# Mutating a minibinder against a MalT-like TPR protein

The target was the MalT-like TPR region domain-containing protein from *Allomeiothermus silvanus*, possibly a single domain of it.

Target sequence: MKAAQTLQKALRLLERGQWNSALEELRLAIHYAGRENDLVTEVQARVALGGALLSAPFASMQQGSRALPLREARIQLEQALKLAAGLEDQDLVRAEVSRAHELLGALPQT

Starting binder: SISPQEVENAKVGLGYLRQLRRNPLARKYGLSGEPALLAEFVEPMGVTEEELDAAIREVEAFLARAAAS

A model of the two together, with the target as the first chain:
């Protein structure tokens, strides 16, 4: 309940381009989802966080510093896929799974 | 020359790096367990404090150059 409400707030902040506030709310949503065992919201929040970190402000950081948002984005997306694979009803996050695969496929391979 | 959008993007990026360096959730929402929150977001990345501080200095140097031009 709290996790889902926090996620919706974060998504509105992303739509407004309030990047750092959105990141804070996404991390809080992930935290609440873990405490509530709300796996659907956790998947959704982790995919949203990964996507945000691959968006223009972070993609345009200096090359050395850019490694950190890329590294976190990969971890968040991979964790979301791991959680989604454990769900009984994986249809609940099918769009998020597709988005996570799309985003991971666009990352540089090291 | 450095554009205003590049400066704004760098400020957003600096905010992200500083969030990793600090525990903004504890400060903003009164959450306890500062080391646990830092470990939750930083430890899985395998980044050291030295690596994070170097990244912060790189962005700060960029912003200082932009301010000087």
């Amino acid at each position: 309940m709290k996790a889902a409400q926090t996620l919706q707030k974060a998504l509105r902040l992303l739509e407004r381009g309030q990047w750092n506030s959105a990141l804070e709310e996404l991390r809080l949503a992930i935290h609440y989802a873990g405490r509530e065992n709300d796996l659907v919201t956790e998947v959704q929040a982790r995919v949203a966080l990964g996507g945000a970190l691959l968006s223009a402000p972070f993609a345009s950081m200096q090359q050395g510093s850019r490694a950190l948002p890329l590294r976190e984005a990969r971890i968040q997306l991979e964790q979301a896929l791991k959680l989604a694979a454990g769900l009984e009803d994986q249809d609940l996050v099918r769009a998020e799974v597709s988005r996570a695969h799309e985003l991971l496929g666009a990352l540089p391979q090291t | 020359s450095i554009s205003p959008q590049e400066v704004e993007n760098a400020k957003v990026g600096l905010g992200y790096l500083r969030q990793l360096r600090r525990n903004p959730l504890a400060r903003k929402y009164g959450l306890s367990g500062e080391p646990a929150l830092l470990a939750e977001f930083v430890e899985p990345m395998g980044v050291t404090e030295e690596e994070l501080d170097a990244a912060i200095r790189e962005v700060e140097a960029f912003l200082a150059r932009a301010a000087a031009s």

All structures and outcomes here were computed, and none was confirmed by experiment.

## 1. G13I/L37I

G13I/L37I: predicted binding improved over the starting design. Gly13, in the binder's first helix, had only grazed target Phe58 and Met61, whereas isoleucine packed against both and against Pro57. In the second helix, Ile37 rested on target His31 just as leucine had. A few contacts elsewhere lapsed, including binder Leu17 against target Met61. Filling the space beside a hydrophobic patch is a plausible source of the gain, though neither mutation was tested alone. Both were carried forward as the working design.

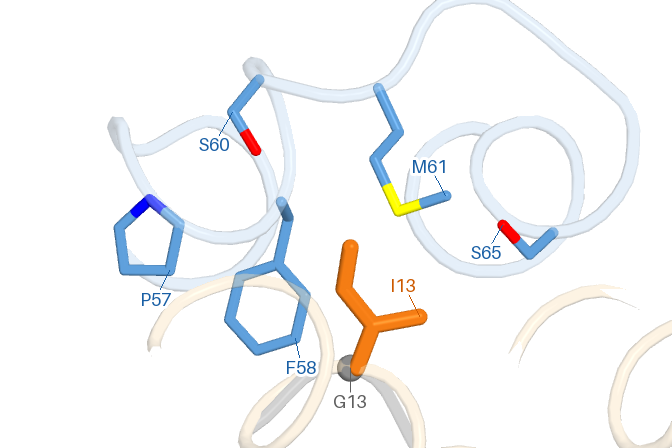
G13I near target Pro57, Phe58 and Met61, with the old side chain in gray, the new one in orange and target residues in blue. Only one of the repeated predictions is pictured each time, with dashes for its possible hydrogen bonds; only those that persist from model to model count as bonds in the text.

## 2. A10M/K11R

After A10M/K11R, predicted binding of the target deteriorated sharply. These first-helix positions had been peripheral, with Ala10 just brushing target Met61 and Lys11 just brushing target Asn20. The variant could not be placed reliably on the target. Larger side chains may have crowded the interface edge, but such faint contacts explain little, and the pair was discarded.

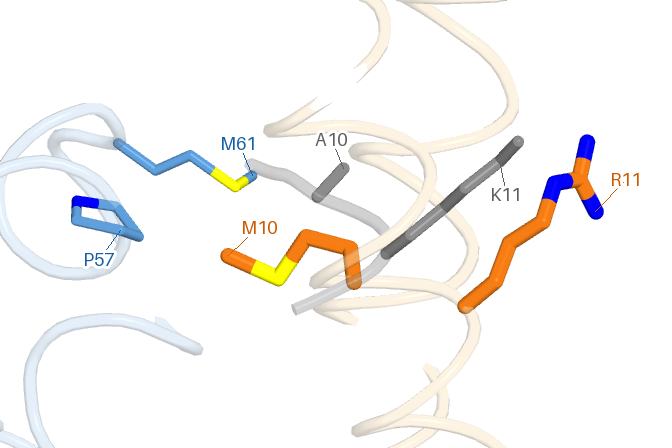
A10M/K11R laid onto the earlier design's pose, near target Pro57 and Met61.

## 3. I37D/F41L

As for I37D/F41L, the binder ended up with weaker predicted binding than the working design. Aspartate lost the packing that Ile37 had made on target His31, and binder Glu40 lost its hydrogen bond to that histidine. Phe41 had lain against target Arg27 and Ile30, while leucine touched Glu72 instead. Either mutation could have loosened the second helix's hold, and neither was kept.

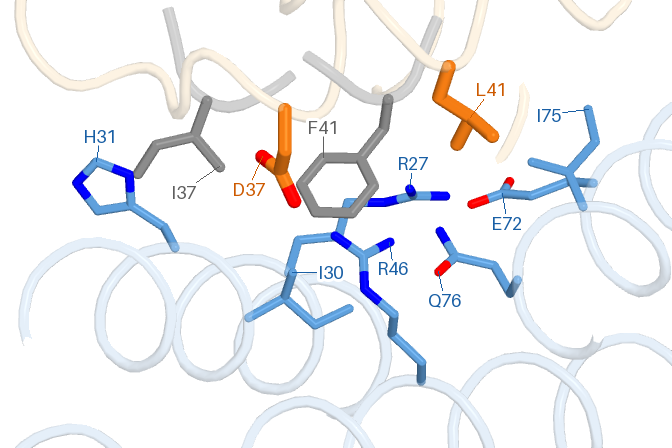
I37D/F41L with target residues including Arg27, Ile30, His31 and Glu72.

## 4. Y16T/Q19M

The Y16T/Q19M variant showed greatly reduced predicted binding. In the first helix, Tyr16 had nestled among target Leu23, Leu53, Phe58, Leu68 and Pro69, hydrogen bonding to Glu72 and the backbone of Leu68. Binder Gln19 had hydrogen bonded to target Glu24 and the backbone of Asn20.

No dependable pose emerged. Threonine is probably too short to fill the tyrosine's pocket, and methionine lacks glutamine's amide, so either could have contributed.

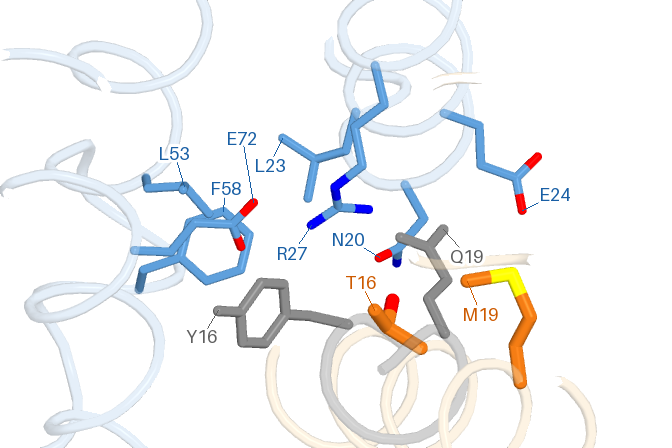
Y16T/Q19M overlaid on the earlier pose, with target Asn20, Leu23, Glu24, Leu53, Phe58 and Glu72.

## 5. E40D/F41Y

When E40D/F41Y was applied, predicted binding went down. Aspartate, a methylene shorter than Glu40, no longer held target His31. Tyr41 stayed on target Ile30 and hydrogen bonded to the backbone of His31, but left Arg27, where binder Leu38 now packed. The new contacts apparently did not repay the lost ones, and the working design stayed unchanged.

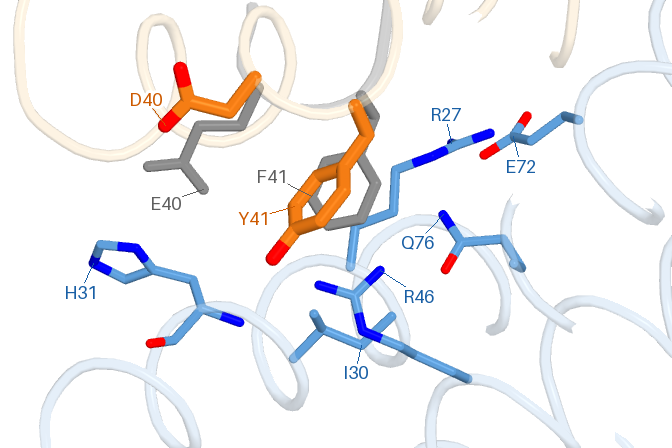
E40D/F41Y beside target Arg27, Ile30 and His31.

## 6. E51N

E51N was worth a look because it severely impaired predicted binding. Glu51, in the binder's third helix, had formed a salt bridge with target Arg71. With the shorter, neutral asparagine, no trustworthy complex was obtained. This suggested that the charge, the reach or both mattered here.

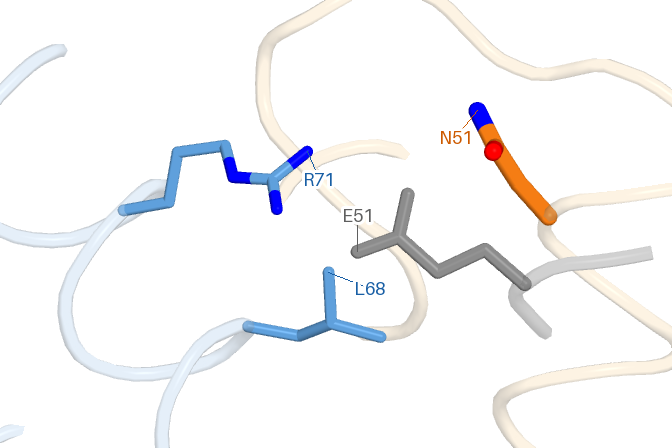
E51N superimposed on the earlier pose, near target Leu68 and Arg71.

## 7. V47F

V47F: modelled binding fell far below that of the working design. Val47, in the loop between the binder's second and third helices, had packed on target Leu68. Phenylalanine kept that contact and added Arg71, but binder Pro44 came off target Ile75 and binder Met45 came off Leu68. The bulky ring seems to have gained its contact by displacing its neighbors.

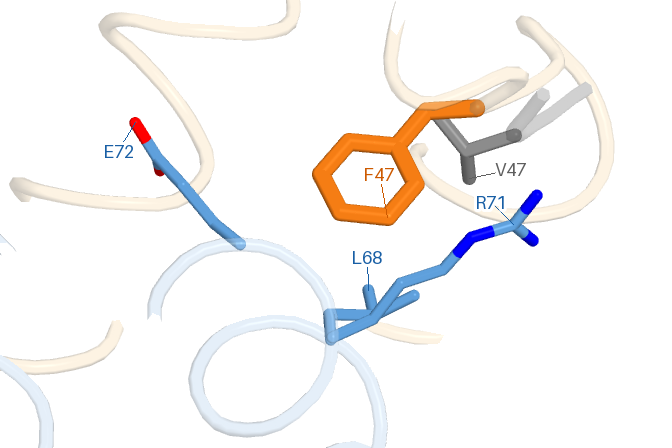
V47F next to target Leu68, Arg71 and Glu72.

## 8. E34R/V47L

Predicted binding after E34R/V47L deteriorated steeply. Glu34, in the second helix, had sat near the like-charged target Glu24, so arginine might have seemed a natural partner. Leucine, meanwhile, enlarged the loop residue that touched target Leu68. The resulting pose was too uncertain to interpret. Crowding at position 47 would agree with V47F, but the two mutations' effects could not be separated.

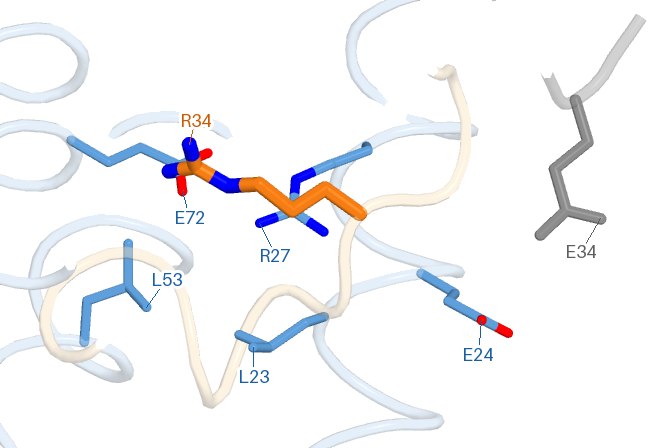
E34R, with the variant laid onto the earlier pose, near target Leu23, Glu24 and Arg27.

## 9. I37T

As for I37T, the binder was predicted to bind less well. Threonine is branched like isoleucine but smaller and more polar, and it made no lasting contact with target His31. The pose shifted, with binder Glu40 losing His31 and binder Phe41 leaving target Arg27 and Ile30. Hydrophobic bulk at position 37 therefore appeared to help seat the second helix.

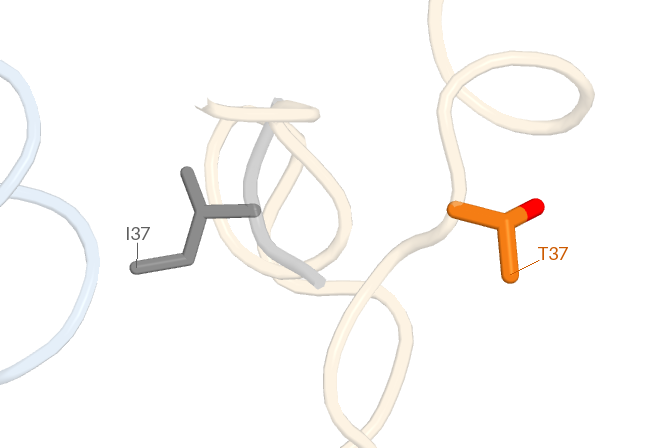
I37T with the old binder laid onto the new pose and no target residue close enough to draw.

## 10. M45F

The M45F variant showed much weaker predicted binding. Met45, late in the second helix, had packed among target Leu68, Arg71, Glu72 and Ile75, with its backbone hydrogen bonded to Arg71. Phenylalanine gave no convincing pose. Although it is also hydrophobic, its rigid ring probably could not fit where a slim, flexible chain had.

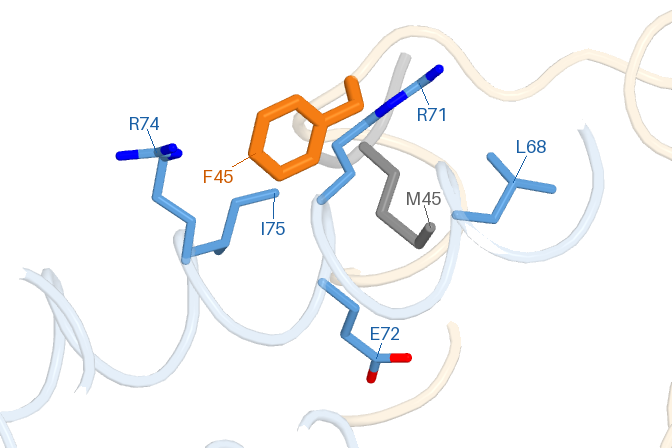
M45F overlaid on the earlier pose, among target Leu68, Arg71, Glu72 and Ile75.

## 11. Q19H

With Q19H applied, predicted binding dropped a long way. Histidine lost glutamine's hydrogen bonds to target Glu24 and the Asn20 backbone, and merely skimmed Arg27. The binder shifted, bringing its Leu31 onto target Leu23, but Tyr16 lost its bond to the target Leu68 backbone, and Ile37 and Glu40 left target His31. The glutamine's length and amide geometry likely helped position the whole binder.

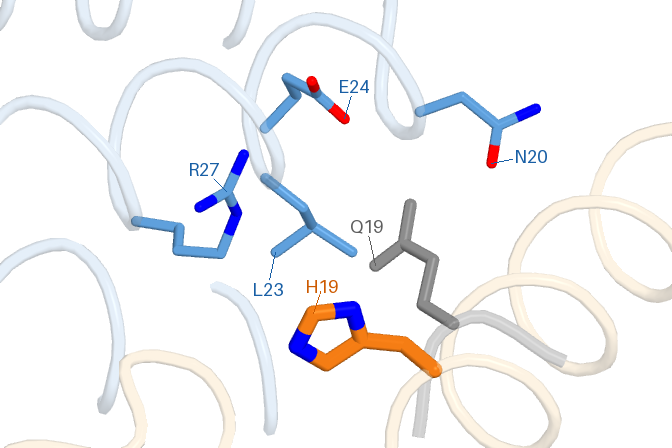
Q19H with target Asn20, Leu23, Glu24 and Arg27.

## 12. E51Q

E51Q deserved a look because it greatly impaired computed binding. Glutamine has nearly the size and shape of glutamate but cannot form its salt bridge with target Arg71. As with asparagine, the binder could not be placed with any assurance. Since length was preserved this time, the comparison pointed to the negative charge as the important feature.

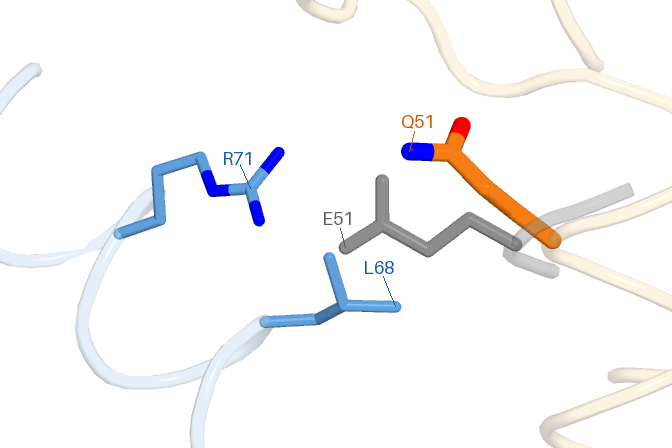
E51Q laid onto the earlier pose, beside target Leu68 and Arg71.

## 13. P44S

P44S: predicted binding deteriorated relative to the working design. The ring of Pro44, in the second helix, had packed against target Ile75, whereas serine found no stable partner. The bond from binder Glu40 to target His31 also disappeared. Proline may have supplied both a small nonpolar surface and a backbone shape that suited this stretch.

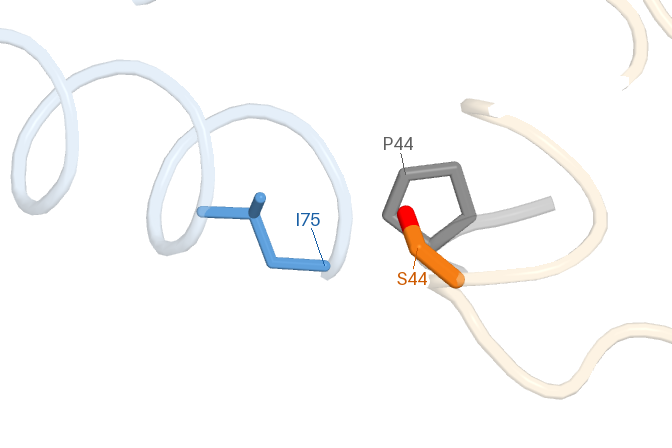
P44S near target Ile75.

## 14. M45R

Binding after M45R was predicted to be far worse, and no reliable pose was found. Arginine is long and flexible like methionine, but it would bring a positive charge up to target Leu68, Ile75 and Arg71, which nearby Glu72 apparently could not offset. Together with M45F, this suggested a site that needed a side chain both nonpolar and pliable.

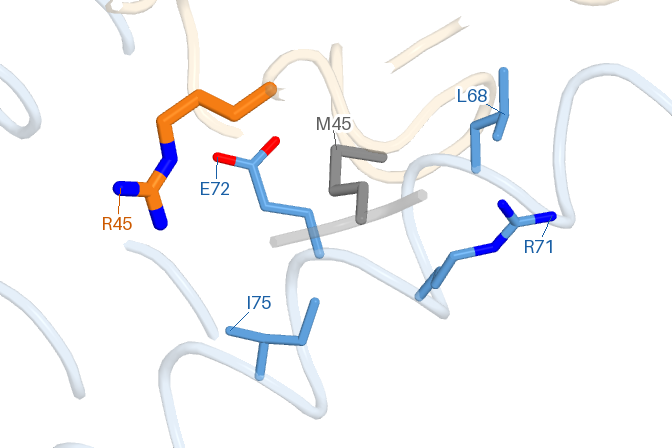
M45R superimposed on the earlier pose, with target Leu68, Arg71, Glu72 and Ile75.

## 15. V12D/I37N

As for V12D/I37N, modelled binding ended up weaker. Val12, in the first helix, had packed on target Trp19, Pro57 and Phe58. Aspartate kept Trp19 and the backbone hydrogen bond to target Asn20, but lost Pro57 and Phe58. Asn37 scarcely reached target His31, and binder Glu40 let go of it, although binder Gln19 gained a hydrogen bond to Asn20. Both mutations replaced nonpolar packing with polar groups, so either could explain the decline.

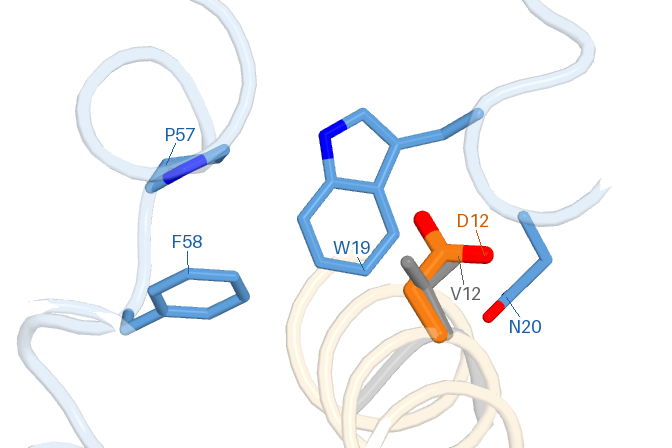
V12D beside target Trp19, Asn20, Pro57 and Phe58.

## 16. F41M

The F41M variant showed reduced predicted binding. Methionine still packed on target Arg27 and Ile30, and binder Leu38 joined it on Arg27, but the bond between binder Glu40 and target His31 was lost. The contacts only partly explained the result. A flat ring may have braced this region better than a flexible chain, though the earlier tyrosine variant hinted that not every ring would serve.

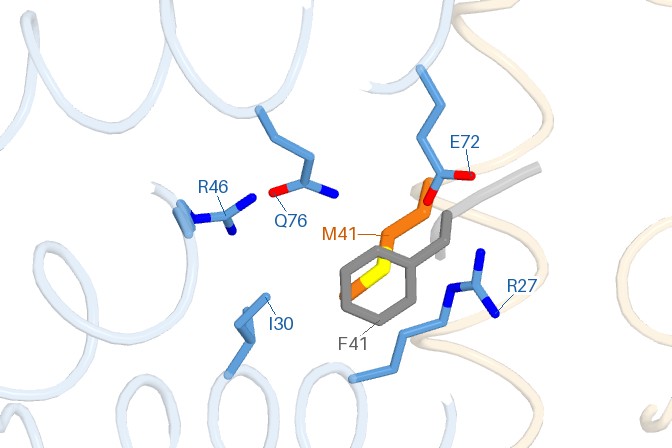
F41M with target residues including Arg27, Ile30 and Gln76.

## 17. E34L

When E34L was applied, expected binding went down drastically. Leucine removed the apparent repulsion between binder Glu34 and target Glu24, yet the complex could no longer be modelled reliably. The contacts did not explain this. Both variants that replaced Glu34 fared poorly, so a nearby like charge was not enough to mark a residue as dispensable.

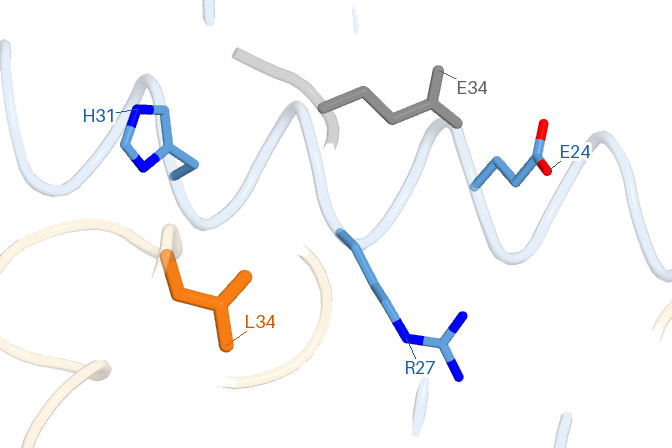
E34L overlaid on the earlier pose, near target Glu24, Arg27 and His31.

## 18. N23Y

N23Y merited a look because it improved predicted binding. Neither asparagine nor tyrosine at this first-helix position made a persistent contact with the target, so direct contacts did not account for the gain. An effect on the binder's own shape or stability was possible but untested. The mutation was carried forward.

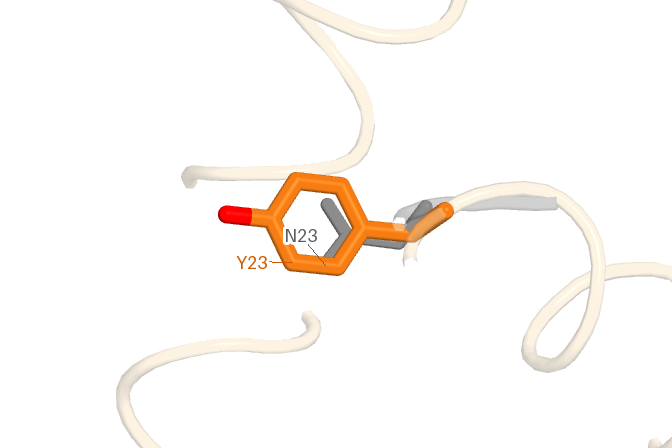
N23Y, with no target residue close enough to draw.

## The resulting design

The best design combined G13I/L37I/N23Y. Its interface was modelled with confidence, and its predicted binding was far better than that of the starting binder.

Final binder: SISPQEVENAKVILGYLRQLRRYPLARKYGLSGEPAILAEFVEPMGVTEEELDAAIREVEAFLARAAAS

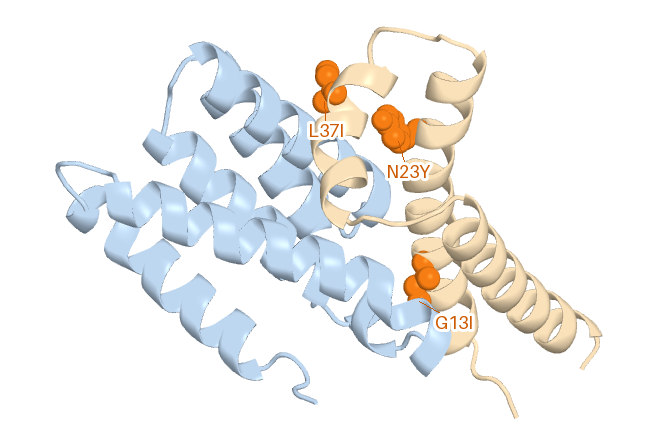
The whole final complex, with the target in pale blue, the binder in pale orange and side chains that differ from the start as orange spheres.

## What the predictions favored

On the first helix, the predictions favored nonpolar side chains at binder positions 12 and 13, covering target Trp19, Pro57, Phe58 and Met61. They also favored keeping Tyr16, whose ring filled a hydrophobic pocket while its hydroxyl could satisfy polar partners. The evidence for these positions came from contacts and paired mutations. Gln19 had more direct support, and in the final model it hydrogen bonded to target Arg27 and the Asn20 backbone, while binder Arg22 paired with target Glu24.

The second helix did best with a hydrophobic residue at 37 and glutamate at 40, both against target His31, and phenylalanine at 41 against target Arg27, Ile30, Leu49 and Gln76. Around target Leu68, Arg71 and Ile75, the preferred binder residues were Pro44, a flexible Met45, a compact Val47 and a negatively charged Glu51. Binder Glu34 and Tyr23 were also favored, for reasons the contacts did not reveal.

The predictions argued against polar residues at 37 and 44, a ring or positive charge at 45, extra bulk at 47, neutralizing 51 and replacing Glu34. A newly gained contact was a poor guide whenever it came at the expense of established ones.